The target is a NUDIX domain-containing protein from Actinomycetes.

Target sequence: MDDPKRVRTASVLLVDVQGRLLLQLRDGKAPVGPNKWAIPGGYINPGETPEFAAQRELREETGLVATNASFGLFWHGLRTFSNALGHAEWNVYCAATQAKQEDVVLGEGAAMVFLSPPEIDQLPLVENARYFVRKFLNSAHYQRLRTHR

Starting minibinder: MSEEDRLHILDFINDILEVAEDAYNAGLISEEEYEEFKERLEKAKSSGGDKEKLREVLEIARELKKKGAFPDPPDSVSPLQLKVLIKYLKSA

Predicted starting complex, target first:
């Protein structure tokens, strides 16, 4: 019985009015990437669409909602990262927010912080976050969202 | 072309620009080749959807692949972006 386990994930790159990204600091006991920064998100539950899962995970982990007109799919595909999750389906969404740091309700991890691109450049990111955040900050999607009011 | 499709096409071109730069830094292409690819890619990005220029993006991607410039298996570029571009090029 050797069928490879395939997981499906959904996450949200949330951009505030200053062009900062909301990122989660994983705590020191996290099984993957302890003390590293990650994109809010998680596994897609049976019966959920990726879009619903992304919005659910964002709400659960941050208290924020990203169901406005700016919400869109940034990246979709199969990709393996060395953190031993195997071959995974990634559904990475993005959205603009008017939320401020004080609106964030930390639901998981050690911190949830809006961070500027220069700040992010100095942080230890989990492998998947490093990949997607780098692509996103260089993307047309990011440029559109950072000018969204 | 929808705004969402335009963003995905622009992001594909940005990905290929990154691959070209990495290939140059790794010694897989010359400085002259890199500057030529960069010029063509930037023109395609500013073209407003000109299909001939966008077909050049695919040609450049194929040339870079032949040089071994894609560092990982075929999933190093999002299939979503490629599908969007191909669909646009096939449209009337």
């Amino acid at each position: 019985m050797d069928d490879p386990k395939r997981v499906r994930t959904a996450s949200v790159l949330l951009v505030d009015v200053q062009g900062r990204l909301l990122l989660q600091l994983r705590d020191g006991k996290a099984p993957v990437g302890p003390n590293k920064w990650a994109i809010p998100g998680g596994y897609i539950n049976p019966g959920e669409t990726p879009e619903f899962a992304a919005q659910r995970e964002l709400r659960e982990e941050t208290g924020l909602v990203a169901t406005n007109a700016s919400f869109g799919l940034f990246w979709h595909g199969l990709r393996t990262f060395s953190n031993a999750l195997g071959h995974a389906e990634w559904n990475v969404y993005c959205a603009a927010t008017q939320a401020k740091q004080e609106d964030v309700v930390l639901g998981e991890g050690a911190a949830m912080v809006f961070l500027s691109p220069p700040e992010i450049d100095q942080l230890p990111l989990v492998e998947n976050a490093r990949y997607f955040v780098r692509k996103f900050l260089n993307s047309a999607h990011y440029q559109r969202l950072r000018t969204h009011r | 072309m929808s705004e969402e499709d335009r963003l995905h096409i622009l992001d594909f071109i940005n990905d290929i620009l990154e691959v070209a730069e990495d290939a140059y830094n790794a010694g897989l292409i010359s400085e002259e080749e890199y500057e030529e690819f960069k010029e063509r890619l930037e023109k395609a990005k500013s073209s407003g959807g000109d299909k001939e220029k966008l077909r050049e993006v695919l040609e450049i991607a194929r040339e870079l692949k032949k040089k071994g410039a894609f560092p990982d298996p075929p999933d190093s570029v999002s299939p979503l972006q490629l599908k969007v571009l191909i669909k646009y090029l096939k449209s009337a």

Every structure and outcome here reflects how a prediction model sees the interface, and none was measured in a lab.

## Variant 1: E4→Y, D11→W, D75→G

Combining E4→Y, D11→W and D75→G gives a large predicted loss against the starting design, which remains the baseline. On binder helix 1, E4 only grazes target L73, while D11 sits against target S139 and A140 and hydrogen-bonds to H141 and the A140 backbone. Binder loop residue D75 rests against target R79 and bonds to it through its own backbone.

The variant cannot be placed reliably on the target. A bulky indole seems a poor fit for the polar site of D11, but any of the substitutions could be responsible.

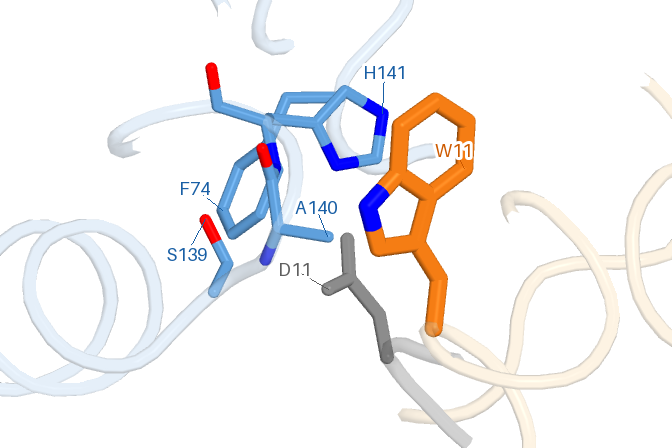
D11→W beside target F74, S139, A140 and H141, with the old side chain gray, the new one orange and target residues blue. Here and below, any dashes link polar atoms that lie close in one sampled model; the description keeps to bonds found in a majority of the models.

## Variant 2: Q81→H

With Q81→H, predicted affinity is higher, and this becomes the baseline. Q81, on binder helix 4, has no stable target contact, whereas histidine lightly touches target F74 and H141. Its ring may suit these aromatic neighbors better than a flexible amide. Elsewhere, binder D11 gains a hydrogen bond to the target H141 backbone, and binder S78 loses one to the target H76 backbone.

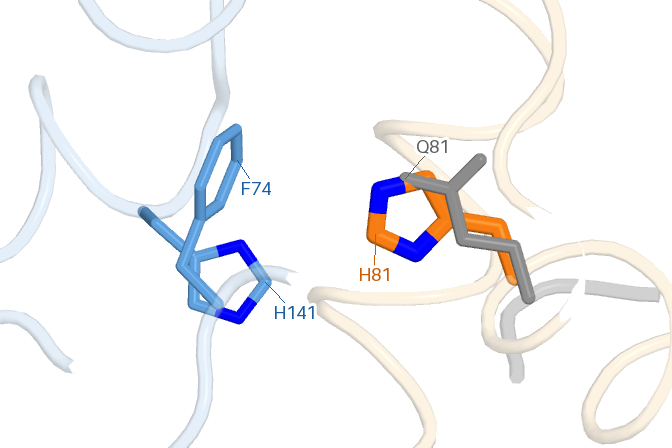
Q81→H with target F74 and H141.

## Variant 3: N14→D

N14→D, on helix 1, is predicted to impair binding severely and is dropped. Binder N14 hydrogen-bonds to the backbone of target N138, and with aspartate no dependable binding mode emerges. The two side chains are nearly the same size, so a likely problem is negative charge placed near a backbone carbonyl.

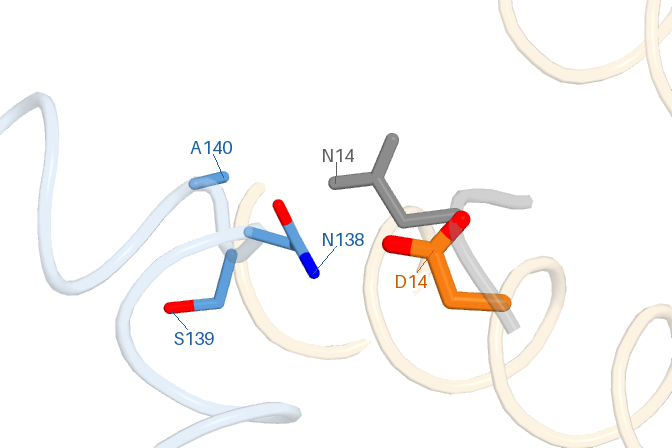
N14→D with target N138, S139 and A140.

## Variant 4: L10→Y, D11→Q, D75→V

Predicted affinity is far lower with L10→Y, D11→Q and D75→V, so the baseline stays. In that baseline, binder L10 leans on target A140, D11 hydrogen-bonds to target A140 and H141, and the D75 backbone bonds to target R79 and Y131. The variant's placement is too uncertain to read new contacts. Larger side chains may crowd target A140, though the loop substitution could also contribute.

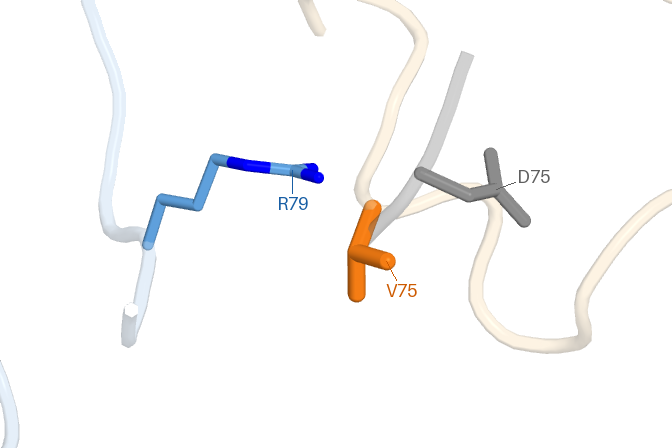
D75→V near target R79, with the variant laid onto the earlier design's pose.

## Variant 5: D11→H, N14→A, S76→E

Together, D11→H, N14→A and S76→E bring a large predicted loss and are discarded. The first two replace the side chains that hydrogen-bond to target N138, A140 and H141. The third alters a loop residue whose backbone bonds to target K135. No convincing complex is predicted, plausibly because helix 1 loses neighboring polar anchors, but the individual effects cannot be separated.

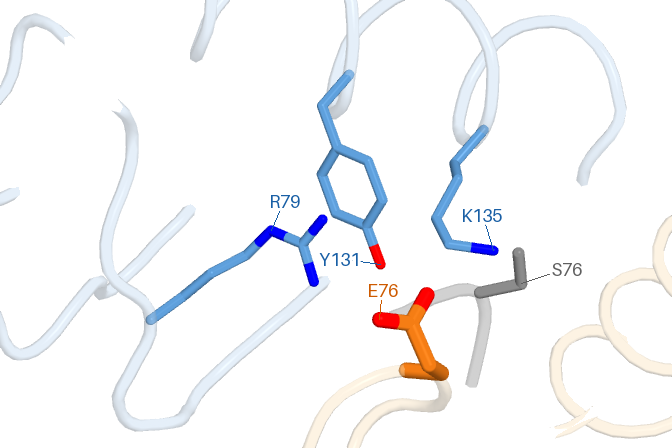
S76→E near target R79, Y131 and K135, with the variant laid onto the earlier design's pose.

## Variant 6: P74→D

P74→D leaves predicted affinity essentially unchanged and is not carried forward. The loop proline has no persistent target contact here. Aspartate adds a hydrogen bond from its backbone to target R79, and binder P79 settles against target G77. Losing proline's rigidity may offset whatever these contacts add.

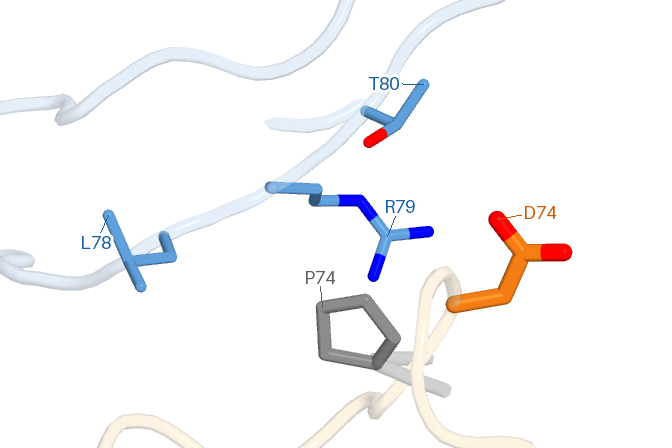
P74→D with target L78, R79 and T80.

## Variant 7: P71→K, D75→N, S76→D

The loop substitutions P71→K, D75→N and S76→D are predicted to improve binding, and all three enter the baseline. Binder position 71 has no lasting target contact before or after. Position 75 trades its backbone hydrogen bonds to target R79 and Y131 for light contact with Y131 and R134, while position 76 keeps its backbone bond to target K135. These contacts do not explain the gain, and no single substitution can take the credit.

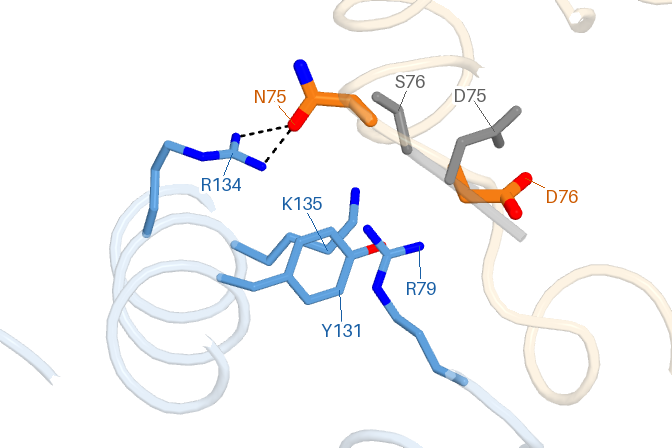
S76→D and D75→N with target R79, Y131, R134 and K135.

## Variant 8: H8→F, N14→D, P74→E

With H8→F, N14→D and P74→E, predicted affinity is much lower, and none is kept. In the baseline, binder H8 lies against target H141, N14 bonds to the target N138 backbone, and P74 brushes target R79 and Y131. The variant has no trustworthy docked position. N14→D was already very damaging alone and could account for this, so we learn little about the other two.

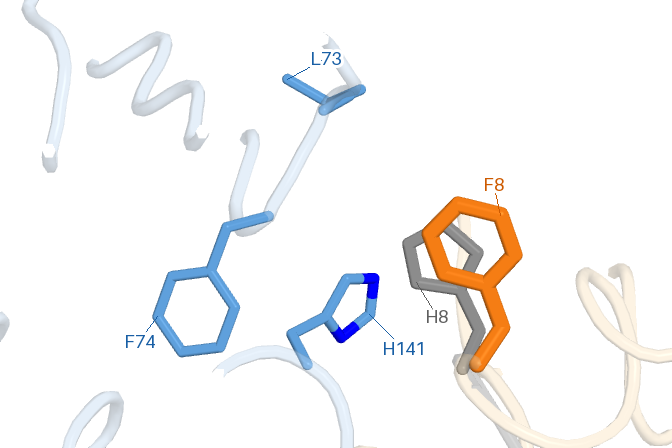
H8→F with target L73, F74 and H141.

## Variant 9: L80→V

L80→V, on helix 4, is predicted to be about neutral, so leucine stays. Leucine contacts target L73, whereas the shorter valine contacts target W75. Binder S78 also gains a hydrogen bond to W75, and the binder N75 backbone gains one to target R79. This looks like an even exchange of hydrophobic contacts along the same target strand.

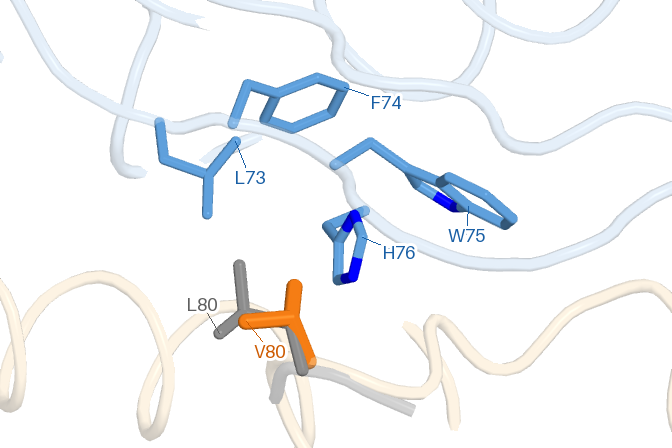
L80→V with target L73, F74, W75 and H76.

## Variant 10: D11→L, E18→D, N75→P

The set D11→L, E18→D and N75→P produces a large predicted loss, leaving the baseline as it is. With no reliable complex to inspect, the reasons are inferred from chemistry. Leucine cannot reproduce the side-chain hydrogen bonds of binder D11 to target A140 and H141. Aspartate shortens the reach of binder E18, which forms salt bridges with target R134 and K135. Proline constrains the loop where N75 skims target Y131 and R134. Any of these could matter.

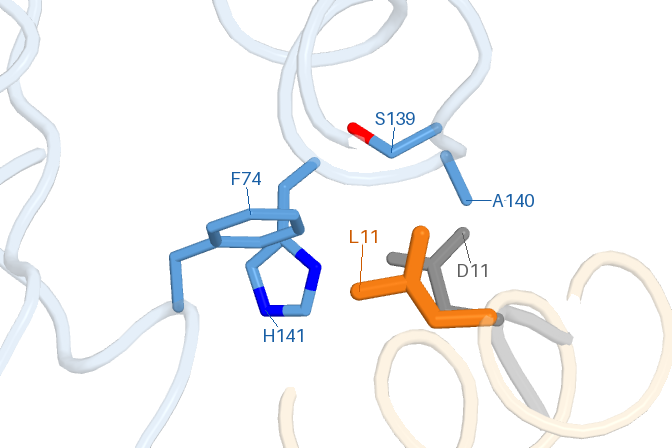
D11→L near target F74, S139, A140 and H141, with the variant laid onto the earlier design's pose.

## Variant 11: H8→R

H8→R, on helix 1, lowers predicted affinity and is not retained. Histidine rests against target H141, while arginine instead hydrogen-bonds to the target L73 backbone. Binder E4 gains a bond to target H141, and binder N75 gains contacts with target R79 and Y131. However, binder D11 loses its bond to the H141 backbone, and binder P79 loses its packing with target W75. The compact ring seems to support the surrounding interface better than the long, charged chain.

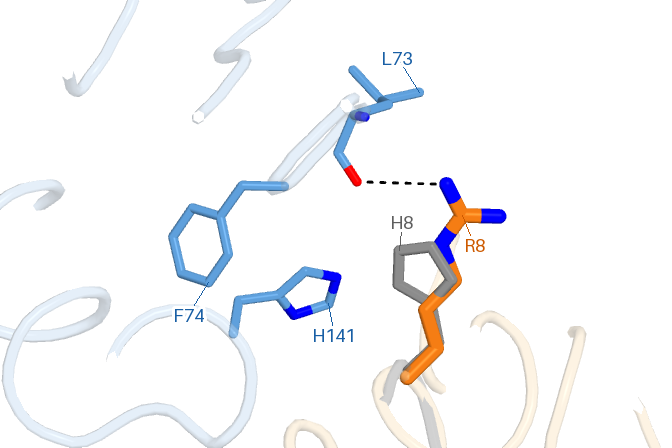
H8→R with target L73, F74 and H141.

## Variant 12: S78→G

S78→G yields a predicted gain and joins the baseline. Serine, in the loop just before helix 4, sits against target W75, and glycine keeps only a faint contact there. Meanwhile, binder H81 now nestles against target F74. Removing the side chain, or allowing more backbone conformations, may let helix 4 seat better on the target strand.

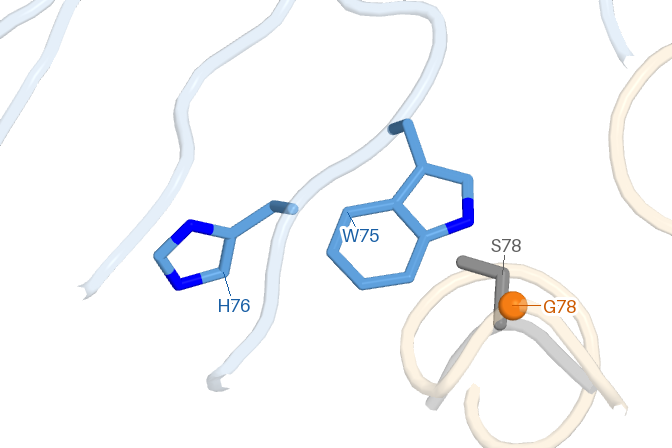
S78→G with target W75 and H76.

## Variant 13: D15→A

For D15→A, on helix 1, predicted affinity is far lower, so aspartate stays. Alanine gives up the salt bridge to target K135 and makes no consistent contact of its own. Binder H81 also loses its packing against target F74, and a new salt bridge from binder D72 to target R79 does not compensate. As this is a single substitution, it is good evidence that D15 matters, probably through its charge pairing.

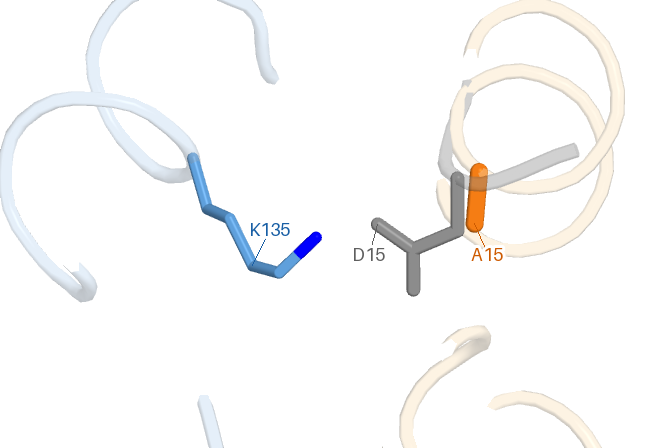
D15→A with target K135.

## Variant 14: N14→Q

N14→Q is predicted to improve binding and is carried into the baseline. Glutamine lies against target N138 instead of hydrogen-bonding to its backbone. Binder E18 gains a hydrogen bond to N138, while binder D11 loses its bond to the target H141 backbone.

The original N14 hydrogen bond therefore appears dispensable. Both neutral amides work in the predictions and aspartate does not, which supports charge as the trouble with N14→D.

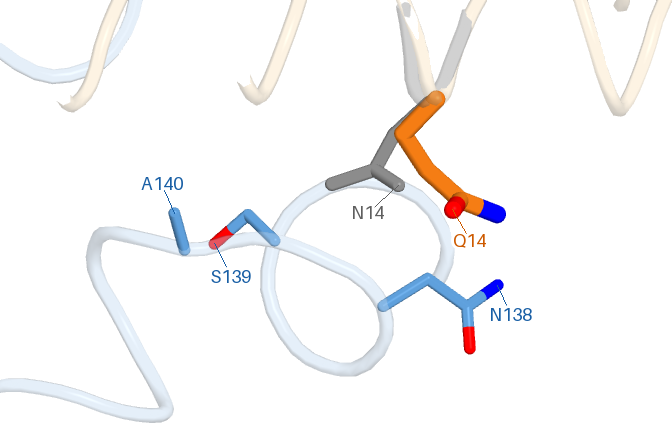
N14→Q with target N138, S139 and A140.

## Variant 15: P74→E

P74→E on its own gives a predicted loss and is dropped. Proline makes glancing contact with target R79, R134 and K135. Glutamate finds no stable partner, and binder D76 loses its backbone hydrogen bond to K135. Proline may help hold the loop's shape. The earlier, neutral P74→D had a different loop sequence around it and made new contacts that could have offset that cost.

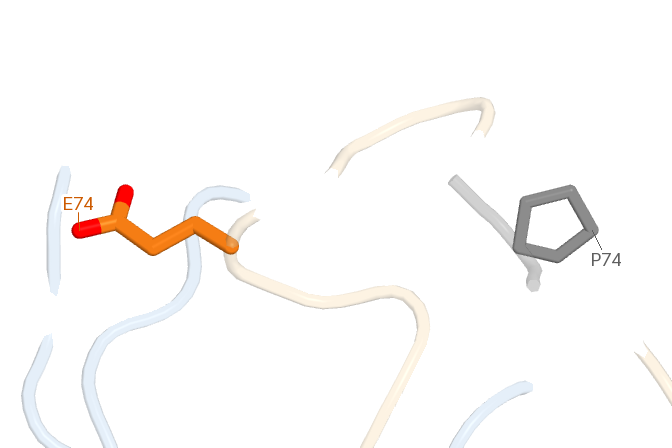
P74→E, with the old binder laid onto the new pose and no target residue close enough to be drawn.

## The resulting design and what the target favors

The best design is variant 14, which carries N14→Q, P71→K, D75→N, S76→D, S78→G and Q81→H. Its predicted affinity is far higher than that of the starting design, and its interface is modelled with confidence.

Final sequence: MSEEDRLHILDFIQDILEVAEDAYNAGLISEEEYEEFKERLEKAKSSGGDKEKLREVLEIARELKKKGAFKDPPNDVGPLHLKVLIKYLKSA

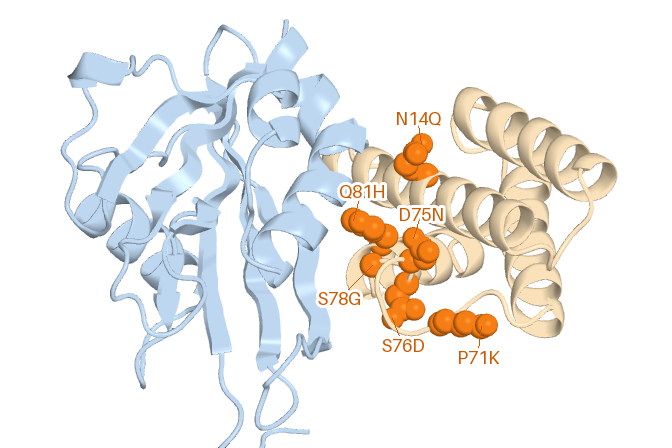
The whole final complex, with the target pale blue, the binder pale orange and side chains that differ from the start as orange spheres.

The predictions favor a binder whose helix 1 matches the target stretch from R134 to R144. Binder L7 and L10 supply hydrophobic contact around target A140, and H8 fits a compact ring against target F74 and H141 while bonding to the L73 backbone. Binder D11 offers a short hydrogen-bond acceptor to target A140 and H141. Position 14 favors a neutral amide beside target N138, preferably glutamine. The acidic binder residues D15 and E18 pair with target K135, and E18 also reaches R134.

The binder's loop and helix 4 cover the neighboring strands. In the final model, D76 forms a salt bridge with target R79 and a backbone bond to K135, and glycine is preferred to serine at binder position 78. Binder P79 meets target W75, position 80 accepts leucine or valine, and H81 presents a ring to target F74.

The predictions argue against a negative charge at binder position 14, removing the acid at 15, arginine at 8 and glutamate at 74. D11 is also best left alone: every variant replacing it shows a large predicted loss, although each carries other substitutions too.